# Mutating a minibinder against a polyketide cyclase

The target is a polyketide cyclase from Actinomycetota.

Target sequence: MPPESATITVDTTVSAPADTIYRLLTDLPTLAELGEEVVDMRWAKGETAAVGNVFRGRNRNGWHRWTTTCTVTDADGATFAFDVSYFGFPIARWRYDVTPDDNGGCRVTERMWDRRLEPFKATAHLFTGVRDRVAANDGHMRTTLARLKTRAETV

Starting binder sequence: ELTEEEDRELIAFLLIAIAAMKKAKASGSPDYPALREFLEELYNKAKRIAKESGGSEDLEFVLDRVKEALKQ

Structure prediction before any mutation:
């Protein structure tokens, strides 16, 4: 059975070793700096990227703030992935894959799966009036990868 | 163990969900049954959180209001 297709997939190439990029993505202060709407990220269970560990992300959009809970599902040196929830409701799955290329660099692929249930979406729509959260996330995800590339390629 | 910020977020979430349900009911929206069911689930989750982790007096007040709204 094929894996479920991601809601959004973006990628970039980076002229830096794959293990360097993986370390940046799994370092929560660094990952938080790459996100456009992220205030900070902190471990709540464990202290490193390992399966079953949990971190909290504090987010901002305008004057709204919310804290999500992220449970690590993959952390093997090439893939970093986690499930995102809000007060126990499913929000998303997020995944980074770092694949070495033949030239000492790598390809970084960022995927997200929208896990929100329809009543959750309807409630959020009434709160903000934003209908196209997926398109907004696509822009945010592309910016994250662009910032990662710049950071990794700047000496 | 709710932080003050998490307590406020949960209160806001409850208030928005109750408003969404009430608006759907008043307008005869086909979304009403799903929004009511969602509020019931949120209420049950929030009650457990308040019991297990402690909740503010404001949270308990809002939970009581949600409970009353669900009786209608």
């Amino acid at each position: 059975m094929p894996p479920e297709s991601a809601t959004i997939t973006v990628d970039t190439t980076v002229s830096a070793p794959a293990d360097t990029i993986y370390r940046l993505l799994t370092d929560l202060p660094t990952l938080a700096e790459l996100g456009e709407e992220v205030v900070d990220m902190r471990w709540a269970k464990g202290e490193t990227a390992a399966v079953g560990n949990v971190f909290r992300g504090r987010n901002r959009n305008g004057w709204h703030r919310w804290t999500t809970t992220c449970t690590v599902t993959d952390a093997d040196g090439a893939t970093f992935a986690f499930d995102v929830s809000y007060f126990g409701f499913p929000i998303a799955r997020w995944r980074y894959d770092v694949t070495p290329d033949d030239n000492g660099g790598c390809r970084v692929t960022e995927r997200m799966w929208d896990r929100r249930l329809e009543p959750f979406k309807a409630t959020a729509h009434l709160f903000t009036g934003v209908r196209d959260r997926v398109a907004a996330n696509d822009g945010h995800m592309r910016t994250t990868l662009a910032r990662l590339k710049t950071r990794a390629e700047t000496v | 163990e709710l932080t003050e910020e998490e307590d406020r977020e949960l209160i806001a979430f409850l208030l928005i969900a109750i408003a969404a349900m009430k608006k759907a009911k008043a307008s005869g929206s086909p979304d009403y049954p799903a929004l009511r069911e969602f509020l019931e689930e949120l209420y049950n989750k929030a009650k457990r959180i308040a019991k297990e982790s402690g909740g503010s007096e404001d949270l308990e007040f809002v939970l009581d209001r949600v409970k009353e709204a669900l009786k209608q």

All structures and binding outcomes described here are computed predictions, and none has been measured.

## Step 1: E6N+E9V

The parent, meaning the best design so far, is at first the starting binder. On its first helix, E6 forms a salt bridge with target R56, while E9 lies against target W66, T67 and F87 and hydrogen bonds to T67 and Y86.

The E6N+E9V variant is predicted to bind far more weakly than the parent and is dropped. It has no reliable position on the target. Asparagine lacks the negative charge and a valine side chain cannot hydrogen bond, so either mutation could be responsible.

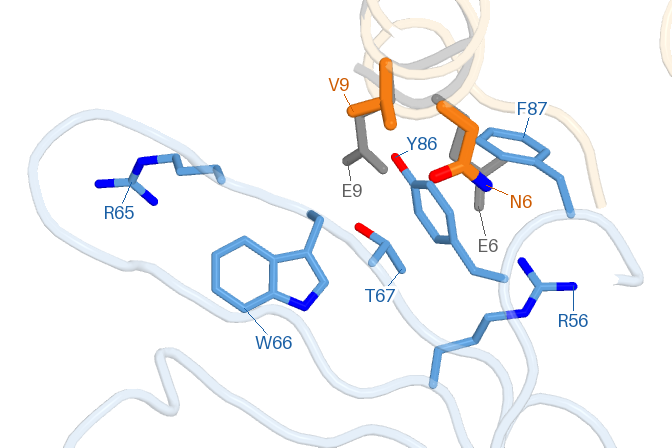
E6N+E9V overlaid on the parent's pose, with old side chains in gray, new ones in orange and target residues, including R56, T67 and Y86, in blue. Only one of the repeated predictions is pictured each time, with dashes for its possible hydrogen bonds; the text follows the consensus of the predictions, so the two can differ.

## Step 2: K45R

K45, on the binder's second helix, rests against target F89. With K45R included, predicted binding tracks the parent closely, and lysine stays.

Arginine keeps the F89 contact, touches target G88 and hydrogen bonds to its backbone. Both side chains have a long stem that can lie along a ring, which may matter more than the added bond.

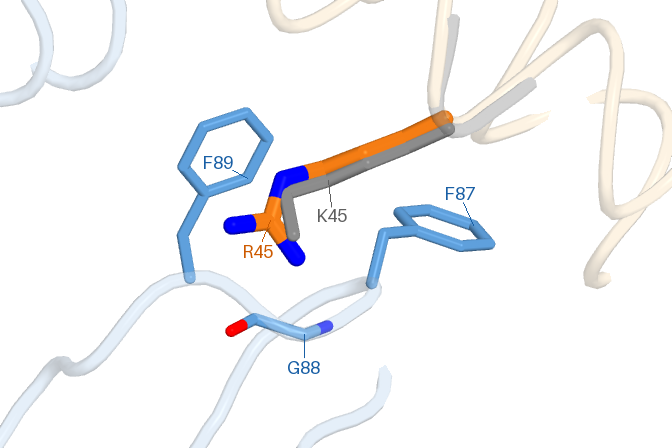
K45R beside target F87, G88 and F89.

## Step 3: L10E+A17T

On the binder's first helix, L10 contacts target F87 and A17 grazes target T123. Once L10E+A17T is made, the modelled interaction is severely undermined, and the parent stands.

Both new residues keep those contacts, but binder E9 loses its hydrogen bond to target Y86. A carboxylate is probably a poor partner for the F87 ring, although A17T may share the blame.

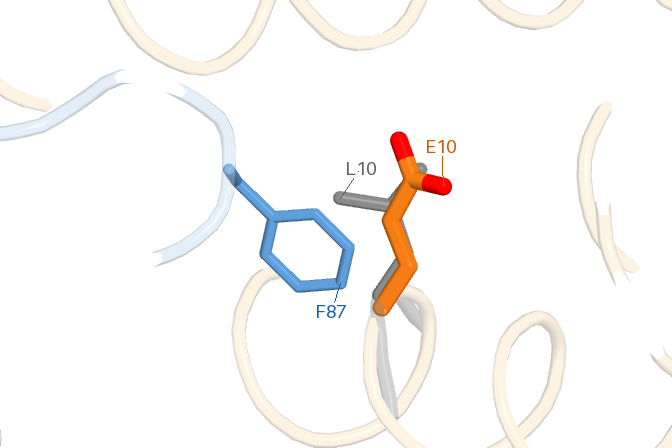
L10E next to target F87.

## Step 4: L10R+F13H

Binder L10 touches target F87, and F13, a helical turn away, sits among target Y86, F89 and F120. L10R+F13H is expected to lower affinity sharply and is discarded.

No dependable bound structure emerges. Both mutations bring polar groups to an aromatic patch, which likely needs hydrophobic partners.

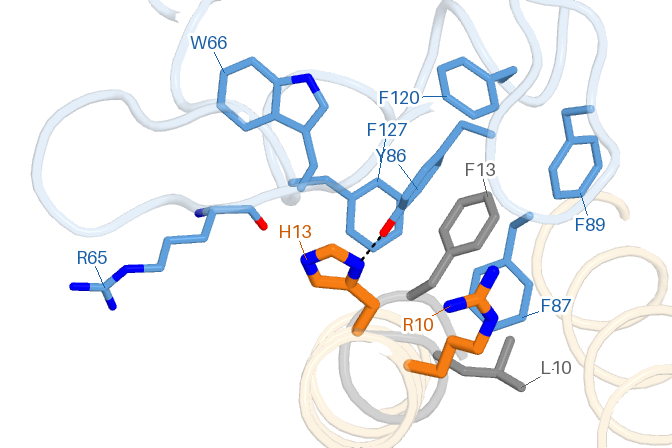
L10R+F13H with target Y86, F87, F89 and F120.

## Step 5: E5A+F38L

Binder E5 forms a salt bridge with target R58, and F38, on the second helix, contacts target F89, P119 and F120. Following E5A+F38L, the binder is predicted to hold the target less tightly, so neither mutation is kept.

A5 makes no lasting contact and L38 falls short of target F120, though binder A34 now meets target P119. The lost charge pair, the smaller hydrophobic side chain or both could explain the decline.

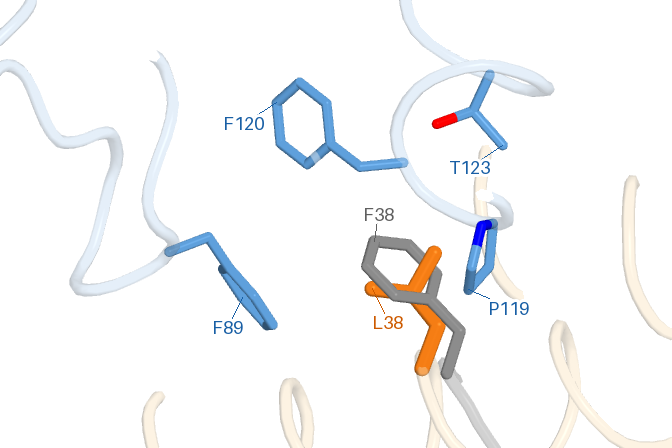
F38L among target F89, P119 and F120.

## Step 6: E9T+F13I

Binder E9 hydrogen bonds to target T67 and Y86, while F13 nestles against target Y86, F89 and F120. If you make E9T+F13I, computed binding goes down steeply, and the parent is retained.

The variant cannot be placed with confidence. Threonine may be too short to reach the glutamate's partners, and isoleucine offers no flat ring to the aromatic patch.

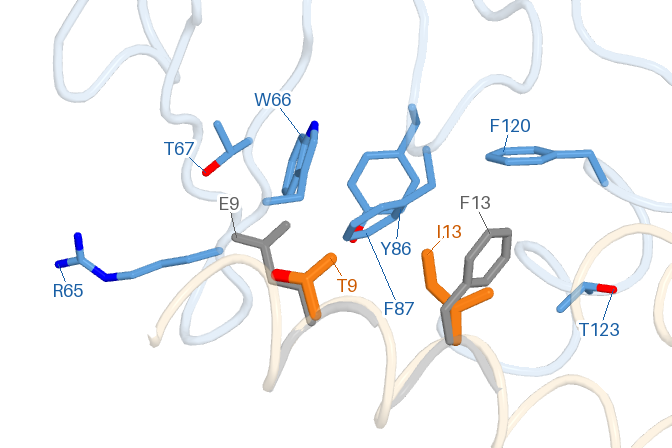
E9T+F13I overlaid on the parent's pose, near target T67, Y86, F87 and F120.

## Step 7: E9T+A34S

Binder E9 reaches target W66, T67, Y86 and F87, whereas A34, on the second helix, only brushes target P119. The E9T+A34S variant is expected to bind much more weakly than the parent and is set aside.

Again the bound position is uncertain. Since A34 contributes so little contact, shortening residue 9 is the likelier cause, though it is not tested alone.

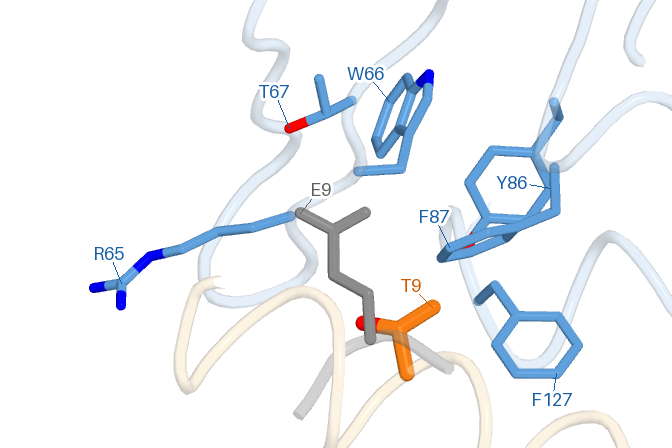
E9T facing target W66, T67, Y86 and F87.

## Step 8: E9Q+I16T

Binder E9 hydrogen bonds to target T67 and Y86, and I16, further along the first helix, leans on target T123 and F127. With E9Q+I16T included, the design is predicted to outbind the parent, and it becomes the new parent.

Q9 loses the Y86 bond but still hydrogen bonds to the backbone and side chain of target T67 and lies against W66 and F87. T16 shifts to target L126, and binder F13 gains target F87. Glutamine preserves glutamate's length and polarity, which probably explains why it is tolerated. The gain cannot be assigned to either mutation alone.

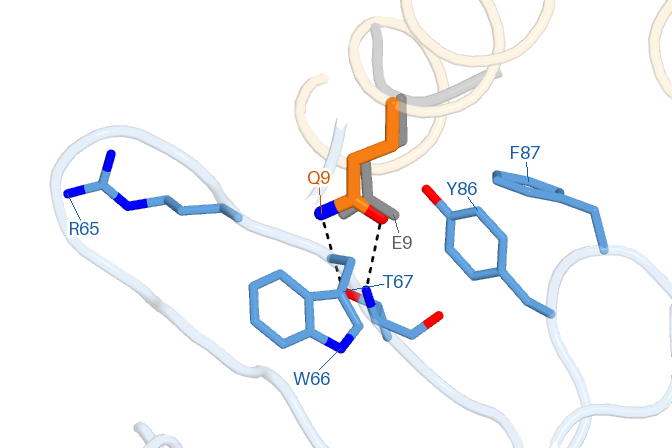
E9Q with target W66, T67, Y86 and F87.

## Step 9: A20G+A34E

Binder A20 and A34 lightly touch target T123 and P119, respectively. Once A20G+A34E is made, the predicted interaction is weakened, so both alanines stay.

G20 has no stable contact, while E34 settles against target P119 and binder F13 picks up target T123. These contacts do not explain the loss. Glycine may destabilize the helix, or the new glutamate may be repelled by target E118.

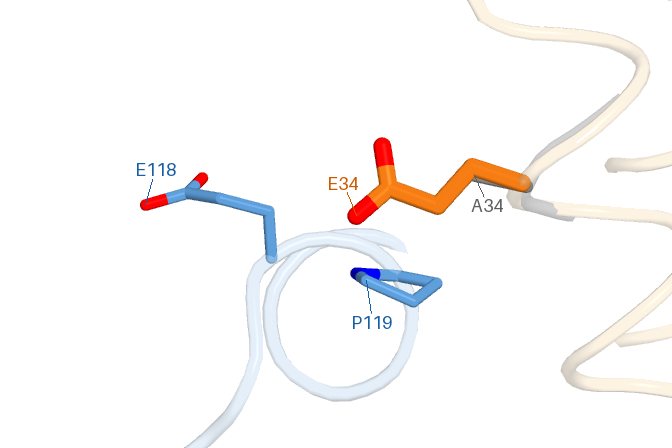
A34E near target E118 and P119.

## Step 10: A12F

A12, on the binder's first helix, has no consistent contact with the target. A12F is expected to raise affinity and is carried forward.

The new ring reaches target W63 and F127. It probably covers aromatic surface that a methyl group cannot reach, extending the interface from a previously unused position.

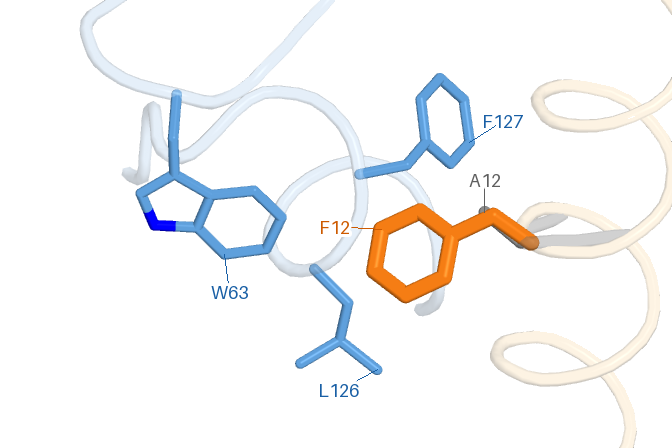
A12F with target W63, L126 and F127.

## Step 11: L42F

L42, on the binder's second helix, sits against target F89. Following L42F, the binder is predicted to bind far less tightly, and leucine is retained.

F42 still touches F89, but binder F13 loses target F87 and F89. New contacts from binder Q9 to target Y86 and from T16 to target T123 do not compensate. The larger ring seems to crowd F13 away from its partners.

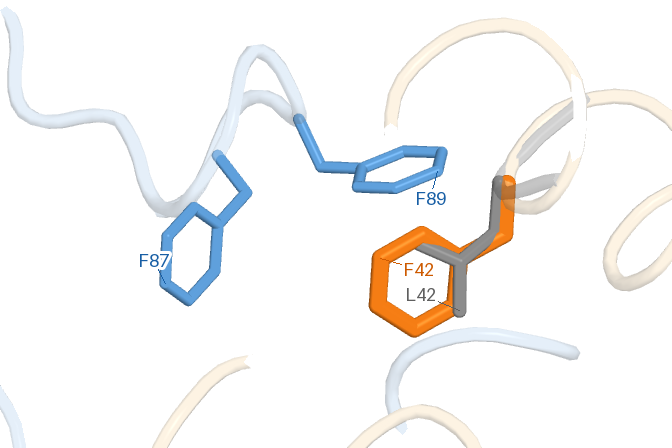
L42F beside target F87 and F89.

## Step 12: A34I+L42R

Binder A34 skims target P119, and L42 contacts target F89. If you make A34I+L42R, modelled binding falls heavily, and the pair is rejected.

No convincing bound arrangement is found. Arginine would bring charge and extra length to a seemingly snug hydrophobic site, though a cost from A34I cannot be excluded.

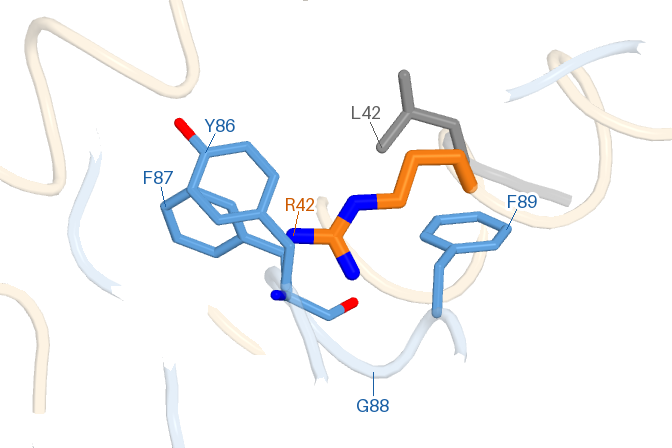
L42R overlaid on the parent's pose, near target Y86, F87, G88 and F89.

## Step 13: E6D+L35F

Binder E6 pairs with target R56, and L35, on the second helix, rests on target P119. The E6D+L35F variant is predicted to bind more strongly and takes over as the parent.

D6 keeps the salt bridge. F35 spans target P119 and A122, and binder A20 now also meets A122. Broader coverage of this target helix is a plausible reason, but this step alone cannot separate the mutations.

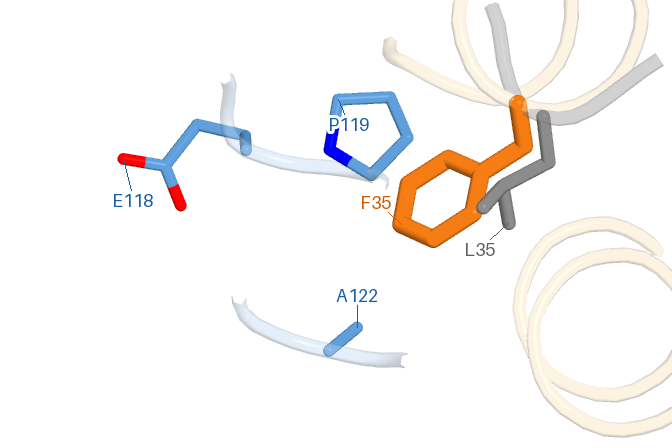
L35F with target E118, P119 and A122.

## Step 14: K45N

Binder K45 lies along target F89. With K45N included, the binder is expected to underperform the parent, so lysine remains.

N45 hydrogen bonds to the backbone of target F87 but gives up F89. Binder F13 also loses target T123, and A20 loses target A122. Together with the neutral K45R, this suggests that a long side chain covering F89 is worth more than a backbone hydrogen bond.

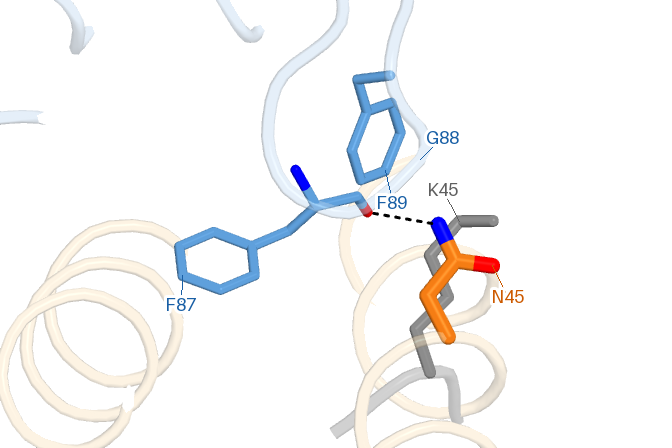
K45N beside target F87, G88 and F89.

## Step 15: T16V+K45N

Binder T16 touches target L126, and K45 touches target F89. Once T16V+K45N is made, the computed interaction is weaker, and the parent is unchanged.

V16 adds target T123, binder F12 adds target L126, and N45 again trades F89 for the F87 backbone. However, binder Q9 loses its bond to the side chain of target T67, and binder F13 and A20 lose target T123 and A122. These losses apparently outweigh the additions.

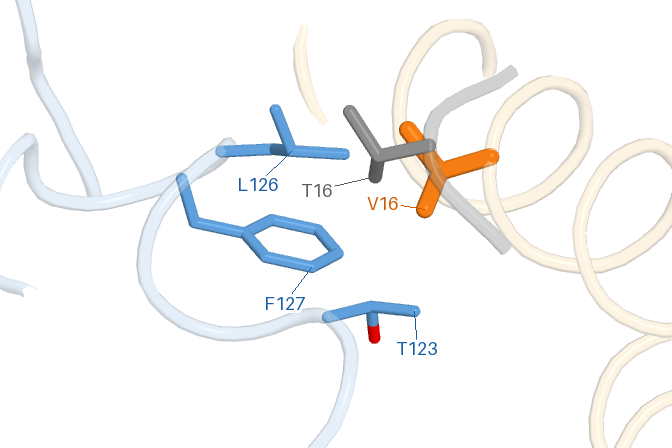
T16V, from the paired mutation, with target T123, L126 and F127.

## Step 16: T16V

Here binder T16, which contacts target L126, is mutated alone. T16V is expected to lower affinity and is not adopted.

V16 touches target T123, L126 and F127, while binder F12 gains target L126 and F38 gains target L117. Yet binder F13 and A20 again lose target T123 and A122. Swapping a hydroxyl for a methyl may shift how the binder sits on this helix, so added hydrophobic contact need not help.

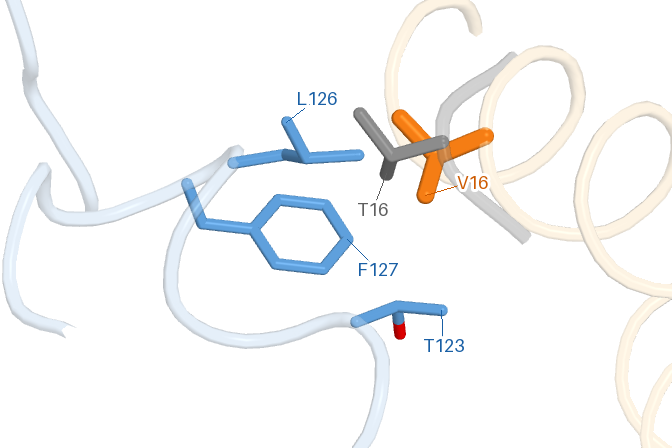
T16V alone, with target T123, L126 and F127.

## Step 17: E5W+K45N

In this parent, binder E5 only grazes target R58 and T67, while K45 rests on target F89. Following E5W+K45N, predicted binding is much less tight, and both mutations are dropped.

W5 lies against target R58 and R65, binder D6 hydrogen bonds to target T67, and F12 gains target L126. The contact changes seen with K45N alone all recur. The decline is larger than in that step, suggesting that a bulky ring suits these arginines less well than an acidic residue does.

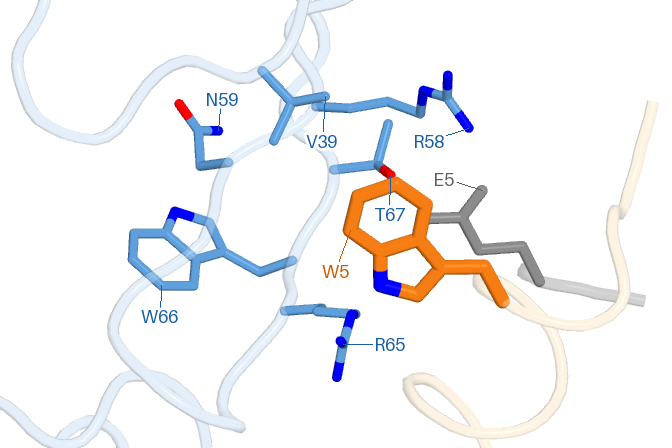
E5W near target R58, R65 and T67.

## Step 18: F12A+A34N

Binder F12 now leans on target F127, and A34 is at the edge of target P119. If you make F12A+A34N, predicted binding drops a long way, so the parent is kept.

A12 still touches F127 and N34 remains marginal. Binder T16 gains target T123, but F13 loses target F87 and F89, and A20 loses target A122. Removing the ring that helped in step 10 is the likely cost, though A34N may add to it.

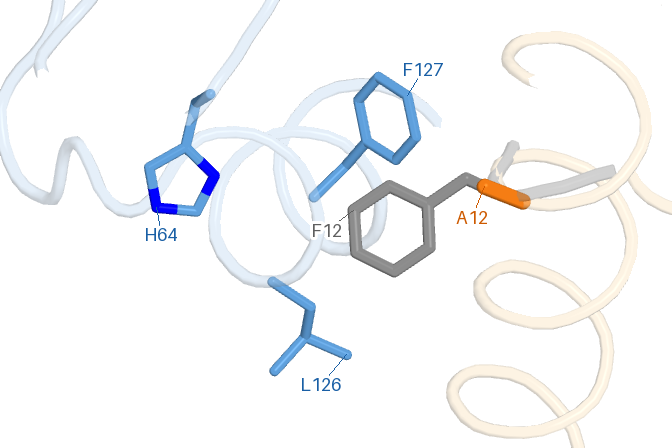
F12A with target H64, L126 and F127.

## Step 19: D6E

Binder D6 forms a salt bridge with target R56, and D6E restores the starting residue. The variant is predicted to bind on par with the parent, and aspartate stays.

Glutamate makes the same salt bridge, so either length appears to serve. This points to L35F as the source of the gain in step 13.

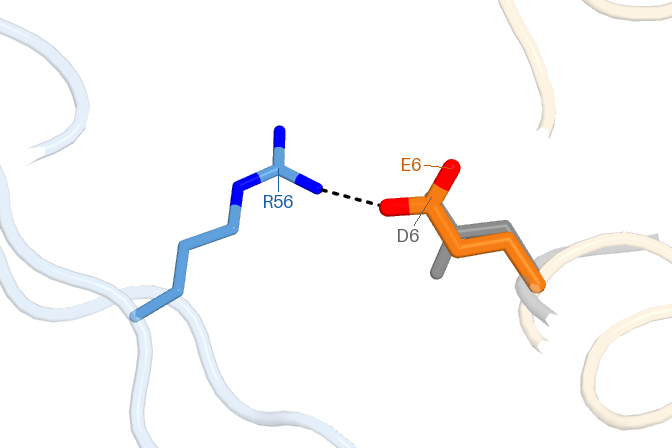
D6E opposite target R56.

## The final design

The best design is the one from step 13. It carries E6D+E9Q+A12F+I16T+L35F and is predicted to bind far better than the starting binder, with a confidently modelled interface.

Final binder sequence: ELTEEDDRQLIFFLLTAIAAMKKAKASGSPDYPAFREFLEELYNKAKRIAKESGGSEDLEFVLDRVKEALKQ

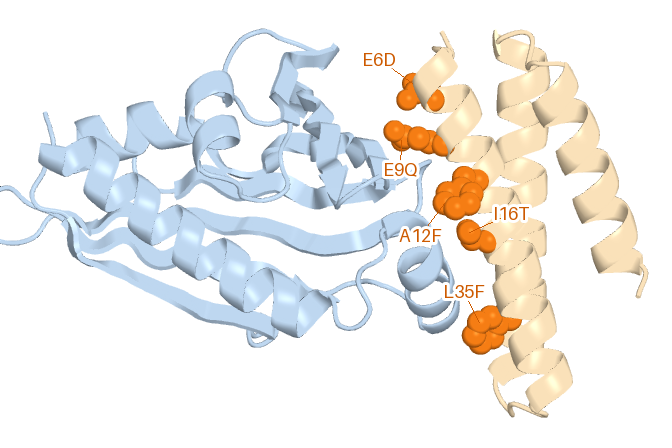
The final complex, with the target in pale blue, the binder in pale orange and side chains that differ from the start as orange spheres.

## What this target wants from a binder

The predictions favor a hydrophobic core built around binder F13, which meets target Y86, F87, F89, F120, T123 and F127, supported by binder L10, F38 and L42. They also favor phenylalanine at binder position 12, against target F127, and at 35, against target P119 and A122.

Around that core, they favor a long polar side chain such as glutamine at binder position 9 to hydrogen bond with target T67, and accept either acidic residue at 6 to pair with target R56. Lysine or arginine at 45 covers target F89, and threonine does better than valine at 16.

Single mutations argue against a ring at binder position 42 and a short amide at 45. Paired mutations argue, less directly, against short side chains at 9, charge at 10 or 42, and replacing binder E5, F13 or F38. In these models, a new contact often fails to pay when binder F13 loses one of its own.